Q: What is the target, and where does the binder sit?

A: It is a DUF3006 domain-containing protein from Halobacteria. The modelled site spans an arginine-rich helical stretch and nearby strands and loops bearing acidic residues. Every structure and binding outcome here is computed, not measured.

Q: The target sequence is: MSDGTYTATVDRIEEGIAVCLLESEGEVIDERRLDAGELPDDCGEGTVLEIELRNDEVVALTPDRGESERRRERAQSRFDRLSRRPDEER

The starting minibinder, 71 residues long, is: MNEYLKEVLKDYGMSLEEIFKLMKEKGYAKHLTYEELEEFFDEEAEKYKKNKMHGLLREFVRVFIENVKNQ

The two are predicted to dock like this:
């Protein structure tokens, strides 16, 4: 992949390995697998990072707390609306 | 069902049928049919695909699963 900064997500953590999905222009275009211990503090599953690549390797990780919060809030709002429609709960 | 949505569900070890069963067990959306749930998910997936917001779709699916599995 080209050198540069990408938006990524910690999509899942399996057996100490963080599967981070890289996004470009809103699409998932690649993945990197990192030791979960390399993640910034407070970066569990579902969090958004800015990942810097150089020579196809991750050289920096920066949390994007605002985007992480926005994505989770949007997702929860959609679930809440579907699950609580009053006339469907009867 | 949207192909990307199928892949996302597979990455998280779930099927829409399993999600539907858990929703019914928990009492969520009691009158919702499986077909309506499928349509809802397909519409969301197409919305995010059209707008190139795949990360948002993945977070939506993951959060949805967390809610229905939380006991």
């Amino acid at each position: 992949m080209s050198d540069g900064t990408y938006t990524a997500t910690v999509d899942r953590i399996e057996e100490g390995i963080a599967v981070c999905l890289l996004e470009s222009e809103g699409e998932v275009i690649d993945e990197r697998r990192l030791d979960a211990g390399e993640l910034p503090d407070d970066c569990g599953e579902g969090t958004v990072l800015e990942i810097e690549l150089r020579n196809d390797e991750v050289v920096a990780l920066t949390p994007d707390r605002g985007e992480s919060e926005r994505r989770r809030e949007r997702a929860q709002s959609r679930f809440d609306r579907l699950s609580r429609r009053p006339d469907e709960e009867r | 069902m949207n192909e990307y949505l199928k892949e996302v569900l597979k990455d998280y070890g779930m099927s829409l049928e399993e999600i539907f069963k858990l929703m019914k067990e928990k009492g969520y959306a009691k009158h919702l049919t499986y077909e309506e749930l499928e349509e809802f998910f397909d519409e969301e997936a197409e919305k995010y695909k059209k707008n190139k917001m795949h990360g948002l779709l993945r977070e939506f699916v993951r959060v949805f699963i967390e809610n229905v599995k939380n006991q």

If I introduce A29K into the binder, does predicted binding go down?

A: Yes, it drops. The loop alanine forms a backbone hydrogen bond with target S83. Lysine loses it and only grazes target L82, S83 and R84, so a small residue may fit better here.

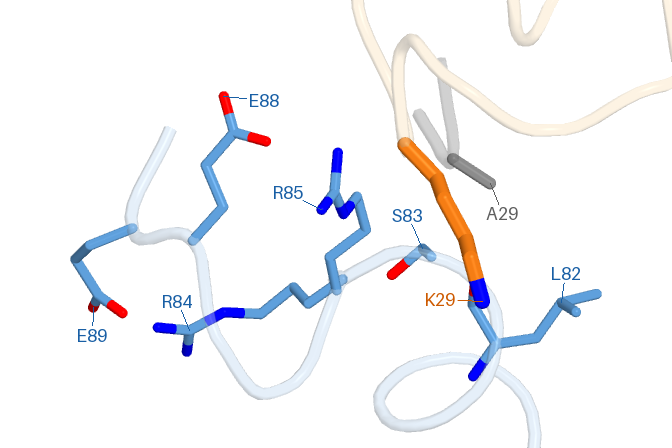
A29K near target L82, S83 and R84, with the old side chain gray, the new one orange and target residues blue. The close-ups each come from a single predicted structure, whose polar contacts are dashed; the text follows the consensus of the predictions, so the two can differ.

Q: True or false: Y48D and the best design so far are predicted to bind about equally?

A: True. The helix 3 tyrosine only brushes target R74. Aspartate forms a salt bridge with target R78, but contacts with target R12 and E27 are lost elsewhere, perhaps offsetting it. The replacement is not kept.

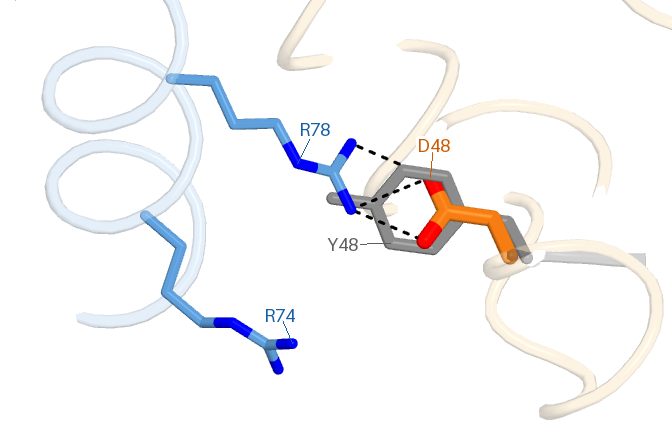
Y48D with target R74 and R78.

Q: With R62K, would the modelled complex be more or less stable?

A: Much less stable. The helix 4 arginine rests against target E45, whereas lysine sits near the like-charged target R72 and the binder shifts. Positive charge alone is apparently not enough.

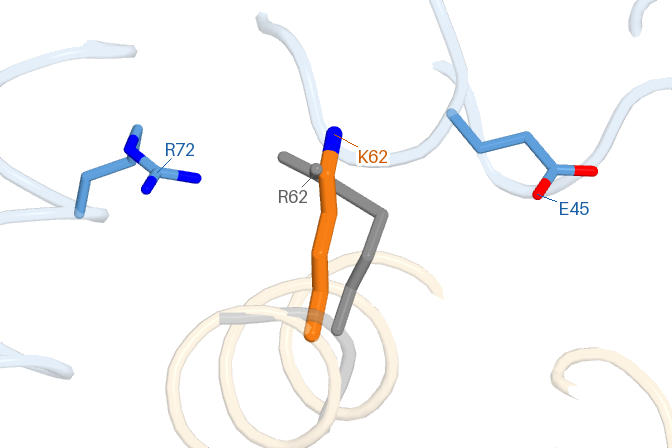
R62K with target E45 and R72, the old binder overlaid on the new pose.

Q: Is F64Y expected to out-bind the best design so far?

A: No, it falls short. Both rings pack from helix 4 against target F79 and L82. Tyrosine adds a hydrogen bond to target S83, but binder F60 loses contact with target A75. This greasy patch may favor a wholly nonpolar ring.

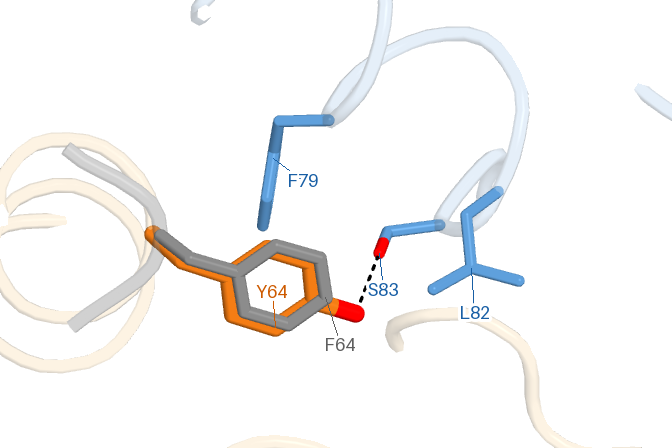
F64Y with target F79, L82 and S83.

Q: Suppose Y12E is introduced. What happens to predicted binding?

A: It weakens sharply. The helix 1 tyrosine lies against target D11 and hydrogen-bonds to it. Glutamate loses both interactions and ends up near target E45 as the binder shifts. Negative charge probably suits this acidic area poorly.

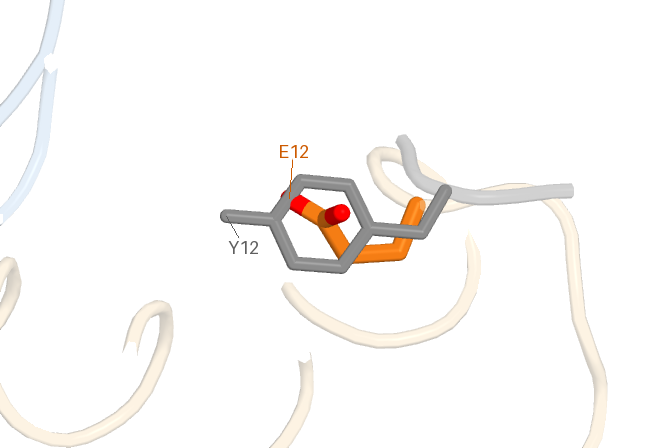
Y12E, the old binder overlaid on the new pose, with no target residue close enough to draw.

Q: Would N67E make predicted binding worse or better?

A: Far worse. Like the helix 4 asparagine, glutamate hydrogen-bonds to target Q76 and packs against target F79, so the contacts do not explain the loss.

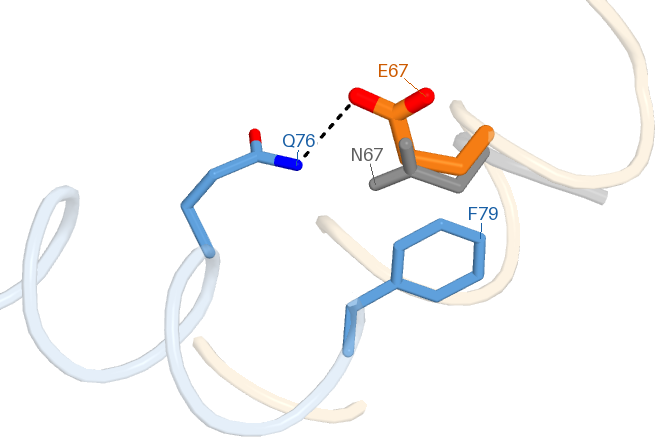
N67E with target Q76 and F79.

Q: If I introduce F60Y, does computed binding go down?

A: Yes, it drops. The helix 4 phenylalanine packs against target A75 and R78. Tyrosine keeps that packing and also touches and hydrogen-bonds to target R74. The cause is unclear, but an added hydrogen bond evidently guarantees no gain.

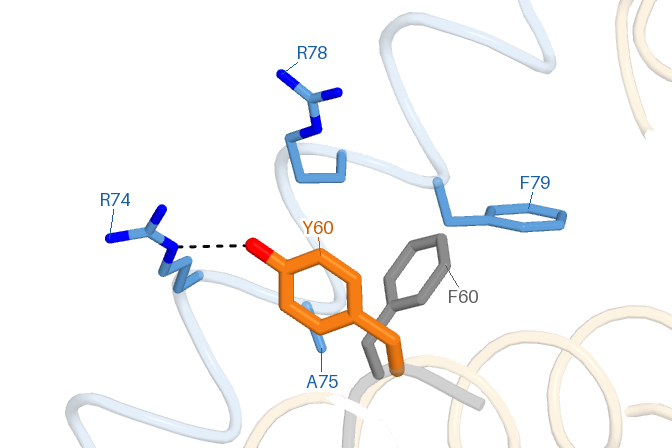
F60Y with target R74, A75, R78 and F79.

Q: My claim is that N67R and the best design so far bind about equally in the predictions. True or false?

A: False; it binds far worse. Asparagine contacts target Q76 and F79, but with arginine the binder cannot be placed reliably. Since glutamate also fares badly, this position may need a compact, neutral side chain.

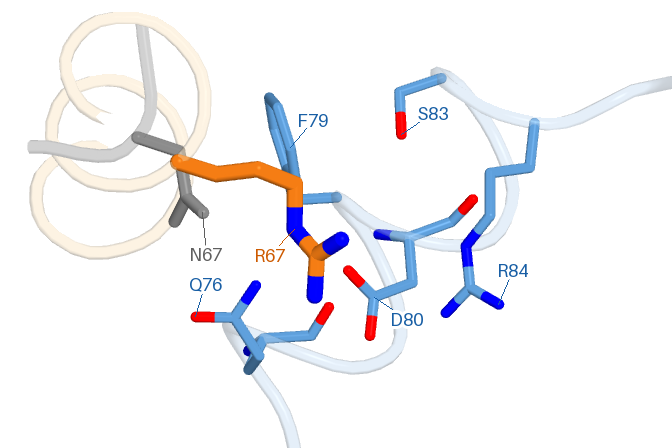
N67R overlaid on the earlier design's pose, near target Q76, F79 and D80.

Q: With D11T in the binder, is the predicted complex more or less stable?

A: Less stable. The helix 1 aspartate touches target R12 while lying near the target's own D11. Threonine removes that like-charge pairing and still touches R12, so the lost attraction to arginine may matter more than the relieved repulsion.

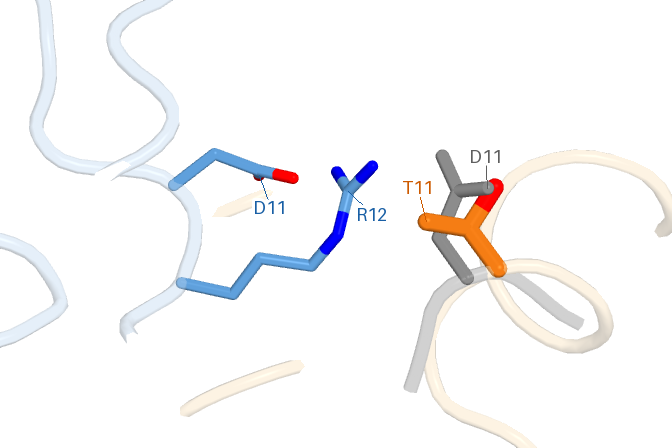
Binder D11T with target D11 and R12.

Q: Can R62G out-bind the best design so far in the predictions?

A: No, it falls far short. Glycine loses arginine's contact with target E45, the binder shifts, and binder Y12 loses its hydrogen bond to target D11. Together with the lysine result, this suggests that arginine helps hold the binder in position.

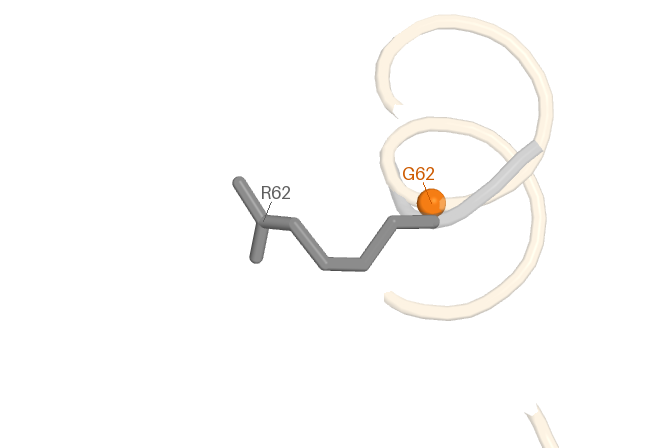
R62G, the old binder overlaid on the new pose, with no target residue close enough to draw.

Q: Suppose L32N goes in. What is expected of binding?

A: It would probably weaken. The loop leucine packs against target L82, which asparagine hardly reaches. Binder M23 gains contact with target F79 and L82, apparently without making up for the lost nonpolar pairing.

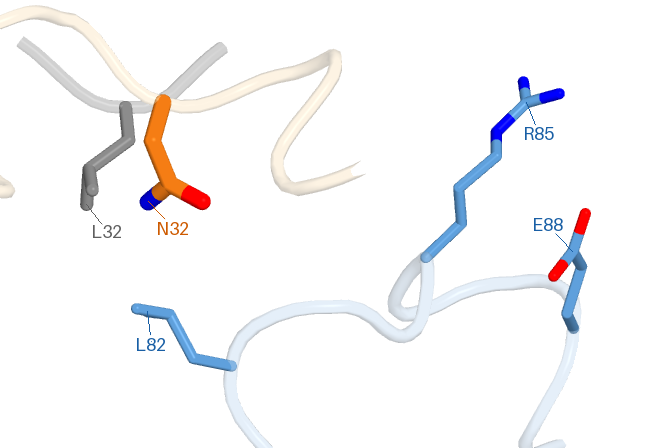
L32N with target L82, R85 and E88.

Q: Would Y48Q make modelled binding worse or better?

A: Worse. Tyrosine grazes target R74, and glutamine only grazes target R78. Contacts between binder helix 1 and target D11 and R12 are lost, and glutamine lacks the salt bridge that may compensate in the aspartate design.

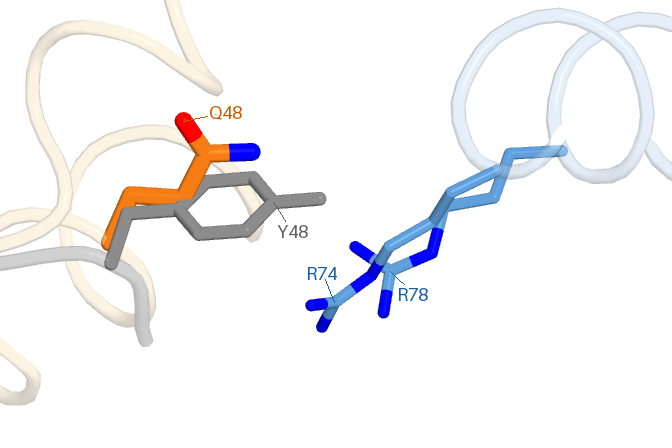
Y48Q with target R74 and R78.

Q: If I introduce H54D, does predicted binding go down?

A: No, it goes up. At the start of helix 4, histidine makes a backbone hydrogen bond with target G26 and touches target E27. Aspartate keeps both, packs against target V28 and hydrogen-bonds to its backbone. A short acceptor plausibly suits that exposed backbone, although binder K52 loses its salt bridge to target E27 and binder L32 leaves target L82. This becomes the best design so far.

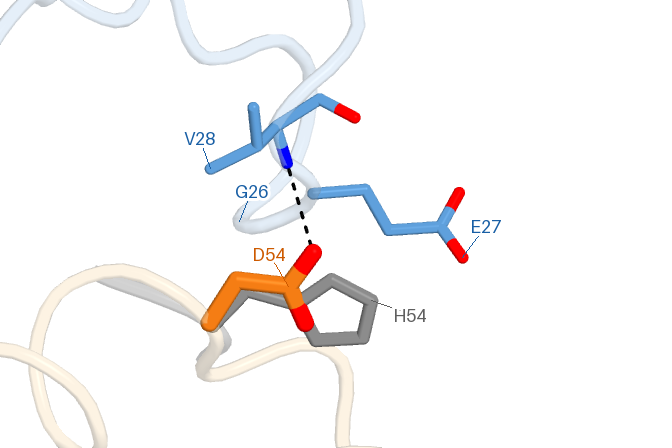
H54D with target G26, E27 and V28.

Q: True or false: adding E59L to that design leaves predicted binding about the same?

A: False; it binds worse. The helix 4 glutamate packs against target R71 and R72, forming a salt bridge with R72. Leucine touches target G46 and R71 but cannot pair charges, which likely explains the loss.

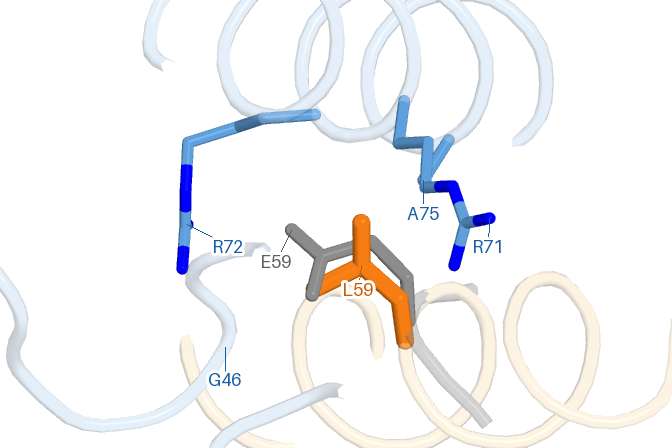
E59L with target G46, R71, R72 and A75.

Q: With K26H, is the modelled complex more or less stable?

A: About equally stable. Neither lysine nor histidine at this helix 2 position makes lasting contact with the target. The lysine stays.

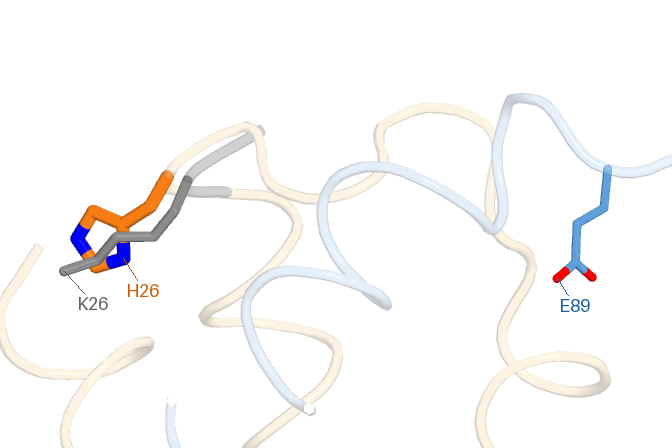
K26H with target E89.

Q: Is adding L56E predicted to beat the best design so far?

A: Yes. The helix 4 leucine packs against target R71. Glutamate preserves that packing and adds a salt bridge to the same arginine, which seems to outweigh the nearby negative charge of target E67. L56E is carried forward alongside H54D.

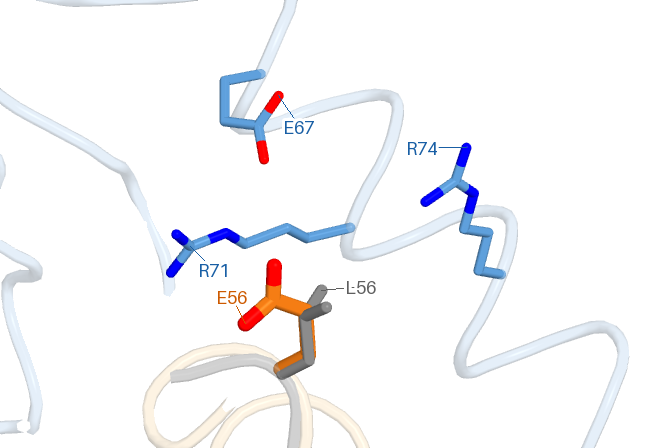
L56E with target E67, R71 and R74.

Q: Suppose F64R is added. What happens to computed binding?

A: It weakens greatly. Phenylalanine packs against target F79 and L82, while arginine leaves the binder with no dependable placement. As with tyrosine, a polar group seems unwelcome on this patch, and a charged one more so.

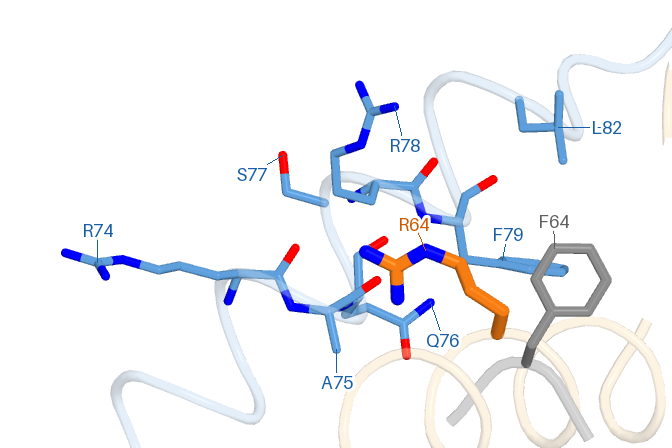
F64R overlaid on the earlier design's pose, near target R78, F79 and L82.

Q: Which design is best overall?

A: The one carrying H54D and L56E. It has a confidently modelled interface and is predicted to bind far better than the start.

Its sequence is: MNEYLKEVLKDYGMSLEEIFKLMKEKGYAKHLTYEELEEFFDEEAEKYKKNKMDGELREFVRVFIENVKNQ

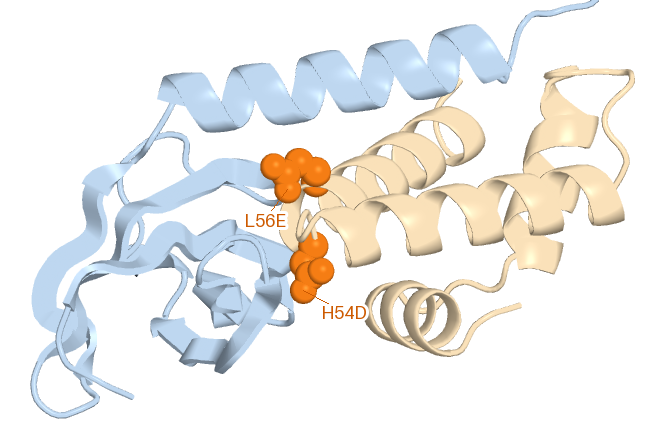
The final complex, with the target pale blue, the binder pale orange and the side chains that differ from the start as orange spheres.

Q: What does this target want from a binder?

A: The predictions favor an interface carried mainly by binder helix 4. Along the target's helix, they favor glutamates at binder positions 56 and 59 for target R71 and R72, phenylalanines at 60 and 64 for the surface from target A75 to L82, and a neutral asparagine at 67 for target Q76.

Toward the target's strands, they favor binder D54 against the backbone of target V28, binder D11 beside target R12, and binder Y12 and R62, which both engage target D11 in the final model. In the binder's loop, alanine at 29 and leucine at 32 fare better than the polar alternatives tried.

They disfavor hydroxyls on those two phenylalanines, charge at binder positions 64 and 67, glutamate at 12, and lysine or glycine at 62. New polar contacts appear most useful when they preserve the packing already at that position, and even then they do not assure a predicted gain.